Designing a helical minibinder for a Helicobacter hydrolase

The target is an alpha/beta fold hydrolase from Helicobacter, possibly just one domain of it.

Target sequence: MLHHQPNTSNGFSATFFYNKESKEYTLAFRGTEFKLDQIQDLINDYYIGTNNDDLDKVVEQYFDMLFFYEETLKPLMQEKGITKINVVGHSLGGYLTQLFALSYPNIINEVCTYNAPLESKRVA

Its site is mostly helical. Nonpolar and aromatic side chains, including Leu36, Ile39, Val59, Tyr62, Phe63, Phe67, Leu99 and Leu102, lie alongside the polar Asp37, Gln40, Glu70 and Glu71. The binder has 94 residues and meets this surface with its first and third helices.

Starting binder sequence: DELKKLRDFLKFLLKALIKFIDEEREAYKELEKFGKDFKESFKEAKEAAKKALSKLENEDDYTEEQLKESFSVIINGFEKMFKYLRELEKEEKQ

All structures and outcomes here are computer predictions rather than measurements, and real binding may differ. Each step alters the current lead, the best design so far, and is compared with it.

Step 1. The binder's Arg86, which forms a salt bridge from helix 3 to target Glu71, is changed to Tyr. This is computed to be unfavorable. No reliable bound structure emerges, perhaps because a neutral ring cannot replace the charge pair.

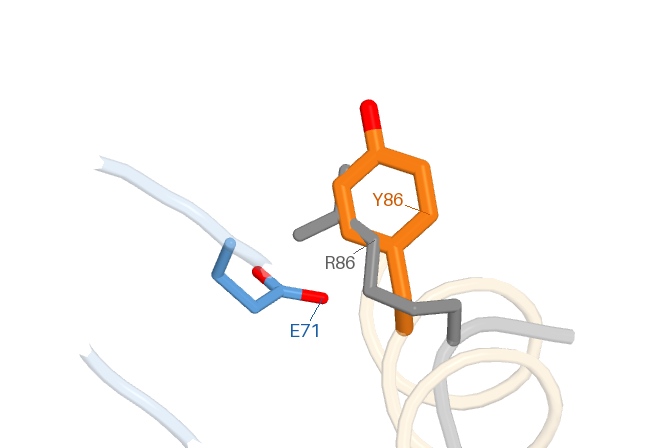
Arg86 to Tyr near target Glu71, with the old side chain gray, the new one orange and target residues blue. Only one of the repeated predictions is pictured each time, with dashes for its possible hydrogen bonds; some don't hold up in repeat predictions, and the text doesn't count them.

Step 2. In helix 1, Lys5 pairs with target Asp37, and it is changed to Glu. The computed effect is unfavorable, and the binder's placement becomes uncertain. Repulsion between two carboxylates is the likely cause.

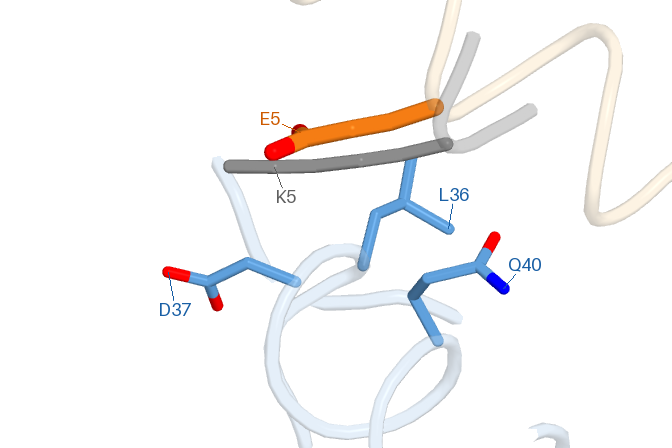
Lys5 to Glu, with target Leu36, Asp37 and Gln40.

Step 3. Two changes come together: Lys15 to Asp and Ile75 to Asn. Lys15 hydrogen-bonds to target Tyr47, while Ile75 rests against target Leu66, Ser103 and Tyr104. The pair is computed to be unfavorable. With no dependable complex to inspect, neither change can be singled out.

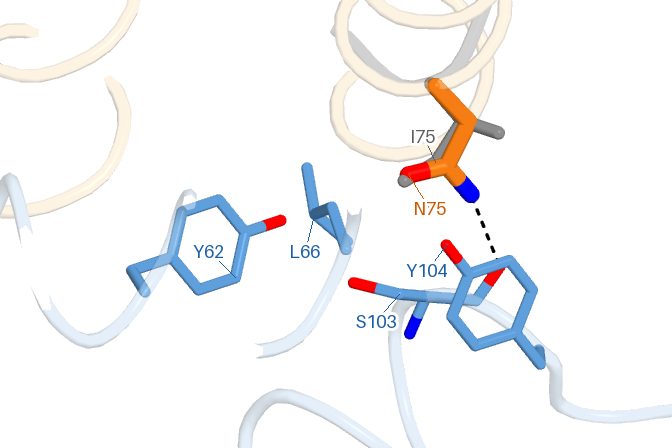
Ile75 to Asn, with target Tyr62, Leu66, Ser103 and Tyr104.

Step 4. Phe12, lying against target Tyr46, Leu55 and Val59, becomes Trp. The change is computed to be unfavorable and leaves the binding mode unresolved. The larger indole may not fit where a phenyl ring does.

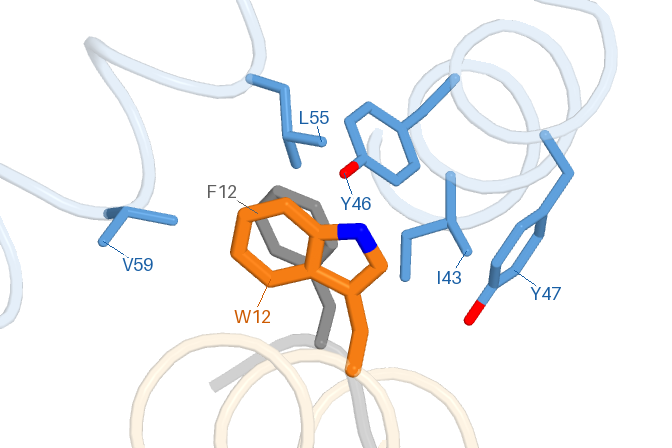
Phe12 to Trp, with target Ile43, Tyr46, Tyr47, Leu55 and Val59.

Step 5. Lys5, the partner of target Asp37, is now changed to Arg. The computed outcome is unfavorable, with no trustworthy placement. Since both Glu and Arg fall short, the shape of Lys may matter as well as its charge.

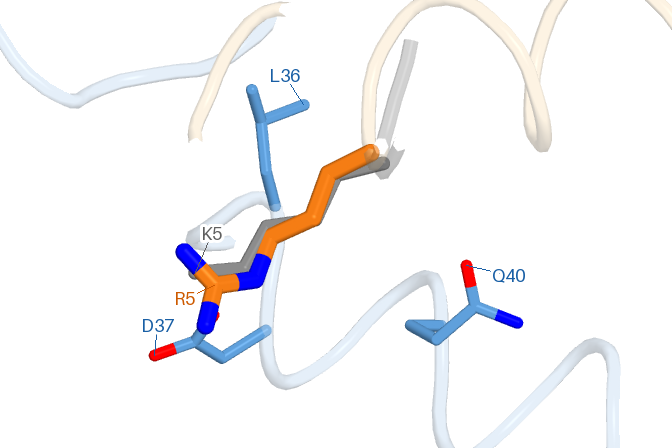
Lys5 to Arg, with target Leu36, Asp37 and Gln40.

Step 6. Leu13 to Trp is combined with Phe82 to Asn. Leu13 touches target Val59 and Tyr62, and Phe82 covers target Phe67, Glu70 and Glu71. Together they are computed to be strongly unfavorable, and no clear complex forms. Crowding at 13, lost ring packing at 82, or both could be responsible.

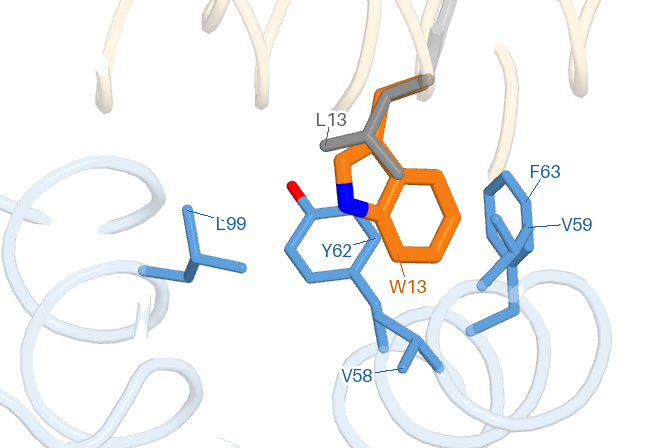
Leu13 to Trp, overlaid on the earlier design's pose, with target Val58, Val59, Tyr62, Phe63 and Leu99.

Step 7. Lys11, in helix 1 but without a stable target contact, becomes Glu. This is computed to be neutral. Glu11 also stays clear of the target, which probably explains why reversing the charge matters so little. The current lead keeps Lys.

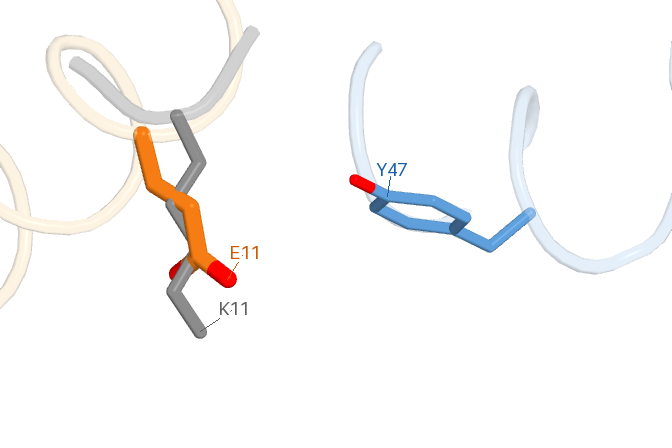
Lys11 to Glu, with target Tyr47.

Step 8. Leu6, which sits against target Leu36 and Leu102, is changed to Thr. The result is computed to be unfavorable, and the docking is uncertain. A short, partly polar side chain probably covers these leucines poorly.

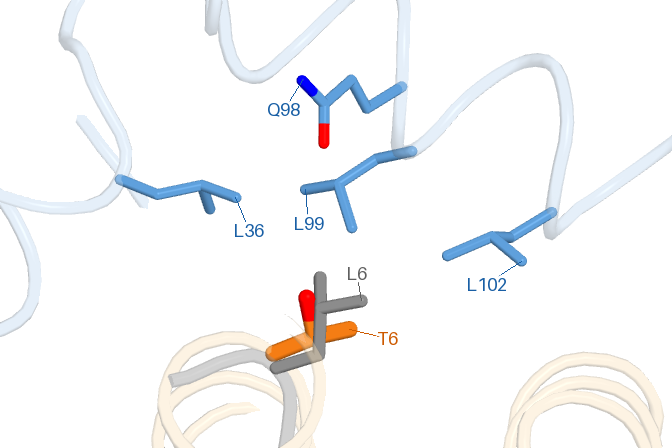
Leu6 to Thr, with target Leu36, Gln98, Leu99 and Leu102.

Step 9. Asp8 becomes Ala and Glu24 becomes Tyr, both in helix 1. Asp8 touches and hydrogen-bonds to target Gln40, whereas Glu24 has no lasting contact. The combination is computed to be unfavorable, without a reliable bound arrangement. Losing the hydrogen bond is a plausible cause, though neither change is tested alone.

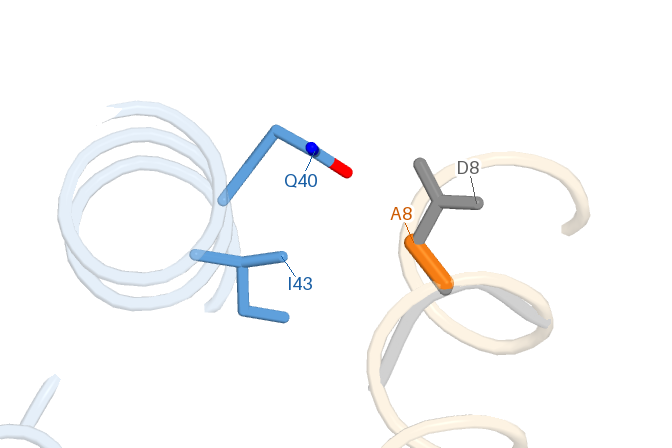
Asp8 to Ala, with target Gln40 and Ile43.

Step 10. Phe20 to Met accompanies Phe82 to Asp. Phe20 has no consistent target contact, while Phe82 lies on target Phe67, Glu70 and Glu71. The computed effect is strongly unfavorable, and the binder has no well-defined position. An acid beside two glutamates is likely to be repelled, although Met20 may contribute.

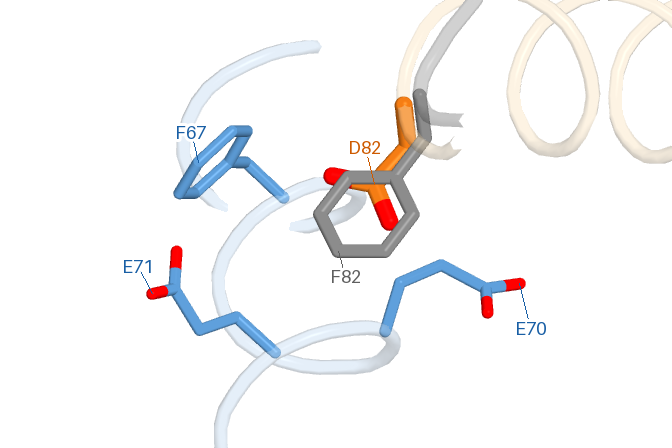
Phe82 to Asp, overlaid on the earlier design's pose, with target Phe67, Glu70 and Glu71.

Step 11. Glu2 to Tyr is paired with Ile75 to Asn. Glu2 only grazes target Leu36, and Ile75 contacts target Leu66, Ser103 and Tyr104. This pair is computed to be favorable and becomes the current lead. Tyr2 settles onto Leu36, while Asn75 hydrogen-bonds to the Ser103 backbone and touches Ser103 and Tyr104. The binder's Phe78 loses contact with target Phe63. Either change could supply the gain, but Asn75 is evidently acceptable here, which casts suspicion on Asp15 in step 3.

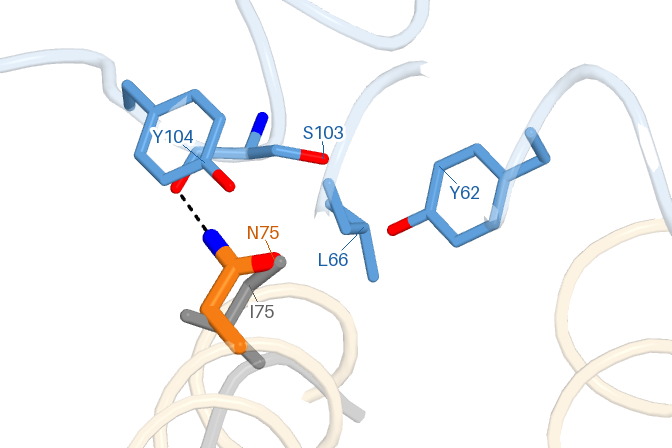
Ile75 to Asn, with target Tyr62, Leu66, Ser103 and Tyr104.

Step 12. Phe78, in helix 3 against target Leu66, Phe67 and Glu70, is changed to Val. The change is computed to be favorable and is carried forward. Val78 contacts target Phe63, Leu66 and Phe67, and the binder's Phe20 and Ile74 also reach Phe63. The binder's Phe12 trades target Val59 for Tyr47, and Lys15 loses its hydrogen bond to Tyr47. The smaller side chain may let the helices close more snugly around Phe63.

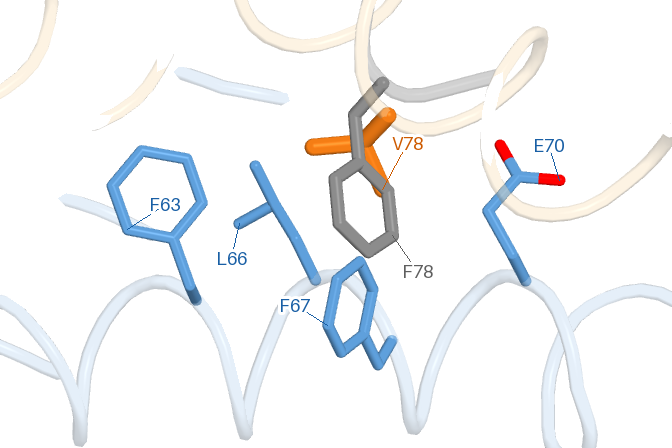
Phe78 to Val, with target Phe63, Leu66, Phe67 and Glu70.

Step 13. Phe82, now touching only target Glu70 and Glu71, becomes His. The computed outcome is favorable, and His82 joins the current lead. It packs against both glutamates and target Phe67, and hydrogen-bonds to Glu71. Elsewhere the binder's Lys5, Phe71 and Leu85 gain packing with target Asp37, Ser103 and Phe67, respectively, while its Leu17 and Phe20 leave Phe63. His probably suits this partly aromatic, partly acidic patch by offering both a ring and a hydrogen-bond donor. The Asn and Asp tried earlier, each with a second change, lack the ring.

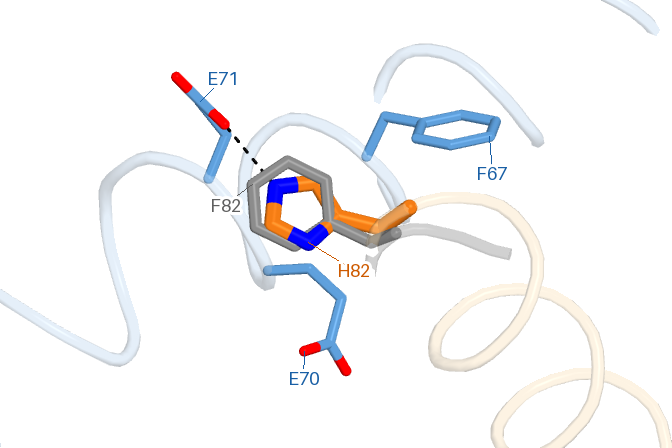
Phe82 to His, with target Phe67, Glu70 and Glu71.

Step 14. Glu64, a helix 3 residue with no persistent target contact, is changed to Met. The effect is computed to be neutral. Met64 does reach target Leu102, so an added contact need not improve a design. Glu64 stays.

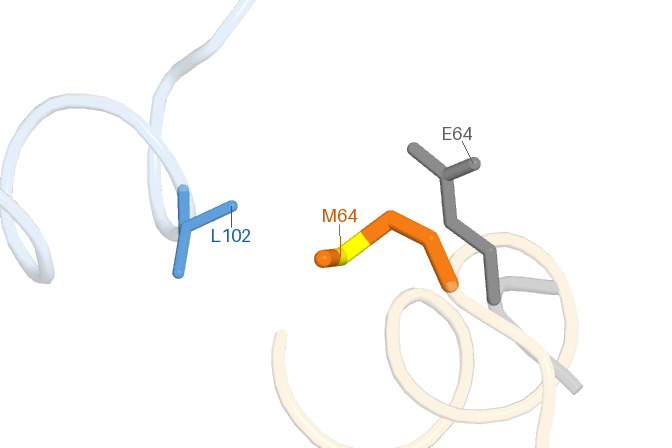
Glu64 to Met, with target Leu102.

Step 15. Phe12 becomes Val, and Val78 returns to Phe. Phe12 spans target Ile43, Tyr46, Tyr47 and Leu55, while Val78 meets target Phe63, Leu66 and Phe67. The two are computed to be unfavorable together. Val12 reaches only Ile43. Phe78 adds a contact with target Glu70, but the binder's Ile74 loses Phe63, and its Met81 and Leu85 lose Phe67. Too little bulk at 12 and too much at 78 may both contribute, the latter in keeping with step 12.

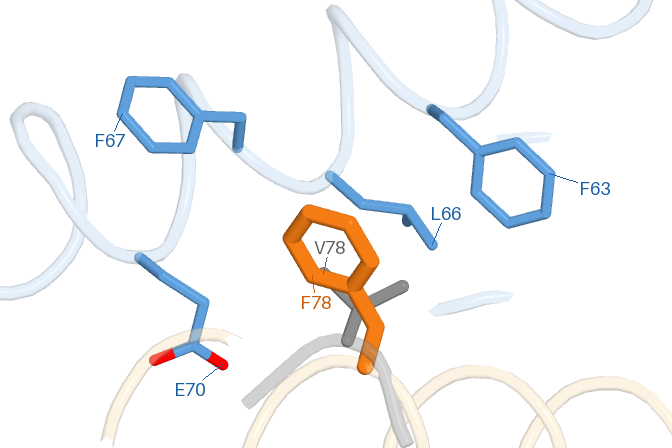
Val78 to Phe, with target Phe63, Leu66, Phe67 and Glu70.

Step 16. Phe9, nestled among target Ile39, Val58, Tyr95 and Leu99, is changed to Glu. This is computed to be strongly unfavorable, leaving no credible bound structure. Burying a carboxylate among nonpolar groups is costly, and losing the ring's packing probably adds to the penalty.

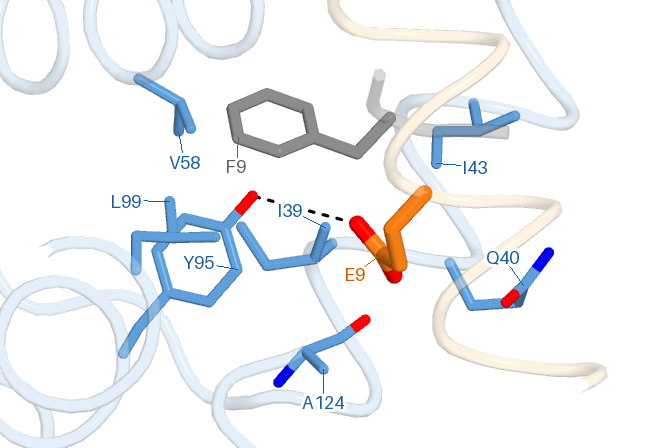
Phe9 to Glu, with target residues including Ile39, Val58, Tyr95 and Leu99.

Step 17. Asn75, which hydrogen-bonds to the backbone of target Ser103 and touches Tyr104, becomes Ala. The computed result is neutral, and Asn is retained. Ala75 keeps the Tyr104 contact. The binder's Phe71 exchanges target Ser103 for Tyr62, and its Leu17 and Lys68 reach target Phe63 and Leu102, respectively. The hydrogen bond therefore seems dispensable, or these shifts make up for it.

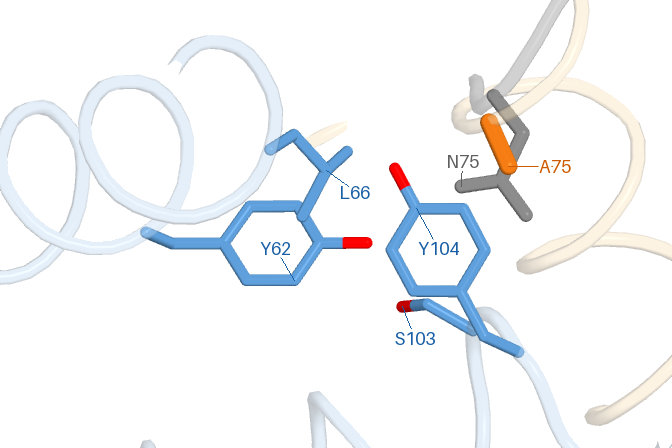
Asn75 to Ala, with target Tyr62, Leu66, Ser103 and Tyr104.

Step 18. Leu6, now resting on target Leu102, is changed to Phe. The outcome is computed to be strongly unfavorable. The binder docks differently, with Phe6 against target Val59, Tyr62 and Phe63. Taken with Thr in step 8, this suggests that the original spot needs a nonpolar side chain close to Leu in size.

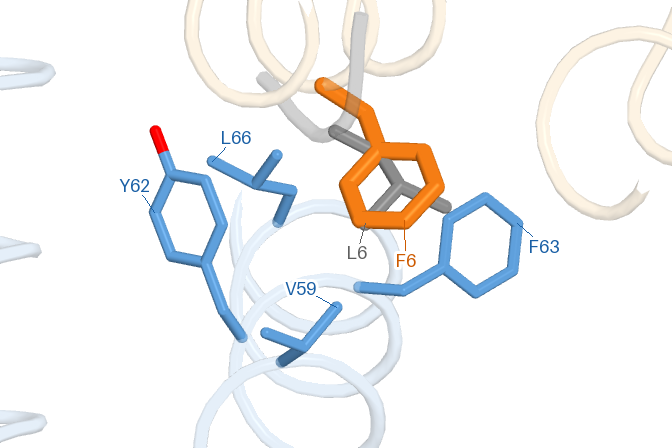
Leu6 to Phe, with the old binder overlaid on the new pose, near target Val59, Tyr62, Phe63 and Leu66.

Step 19. Phe12, against target Ile43, Tyr46, Tyr47 and Leu55, becomes Arg. The change is computed to be strongly unfavorable. Arg12 keeps only Leu55 of these and forms a salt bridge with target Asp56. The binder's Phe9 gains Leu55, but its Tyr2 and Lys5 lose target Leu36, and Lys5 no longer packs against Asp37. The new charge pair apparently cannot repay the lost packing.

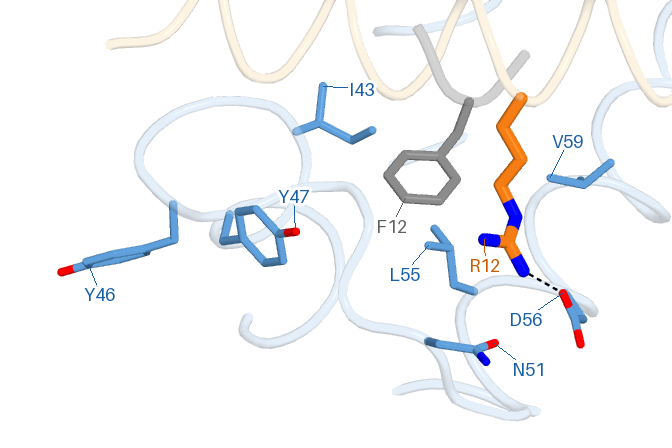
Phe12 to Arg, with target residues including Ile43, Tyr46, Tyr47, Leu55 and Asp56.

The best design overall is the one from step 13, carrying Glu2 to Tyr, Ile75 to Asn, Phe78 to Val and Phe82 to His. It is computed to be far more favorable than the start, and its interface is predicted with confidence.

Final binder sequence: DYLKKLRDFLKFLLKALIKFIDEEREAYKELEKFGKDFKESFKEAKEAAKKALSKLENEDDYTEEQLKESFSVINNGVEKMHKYLRELEKEEKQ

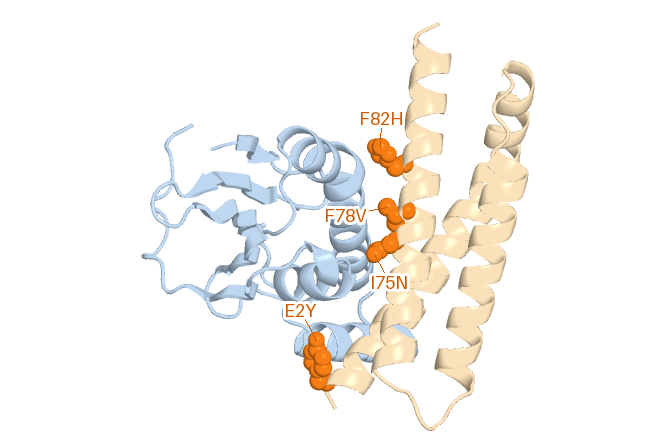
The final complex, with the target pale blue, the binder pale orange and side chains that differ from the start as orange spheres.

The predictions favor a binder with closely fitted nonpolar side chains along helix 1: Leu6 on target Leu102, Phe9 among target Ile39, Val58, Tyr95 and Leu99, and Phe12 against target Ile43, Tyr46, Tyr47 and Leu55. Leu13 continues this face over target Val59, Tyr62 and Phe63, and Tyr2 covers target Leu36, though neither is tested alone. On helix 3, they favor a compact Val78 against target Phe63, Leu66 and Phe67, and a hydrogen-bonding ring, His82, beside target Glu71. The binder's Phe71 lies on target Leu99 and Leu102 but is never varied.

Around this core, the predictions favor keeping Lys5 opposite target Asp37, Arg86 opposite target Glu71 and, less certainly, Asp8 at target Gln40. Binder positions 11, 64 and 75 accept the alternatives tried. They argue against charge at 9 or 12, larger side chains at 6, 12 or 78, a small polar one at 6, and acids facing the target's acids at 5 and probably 82.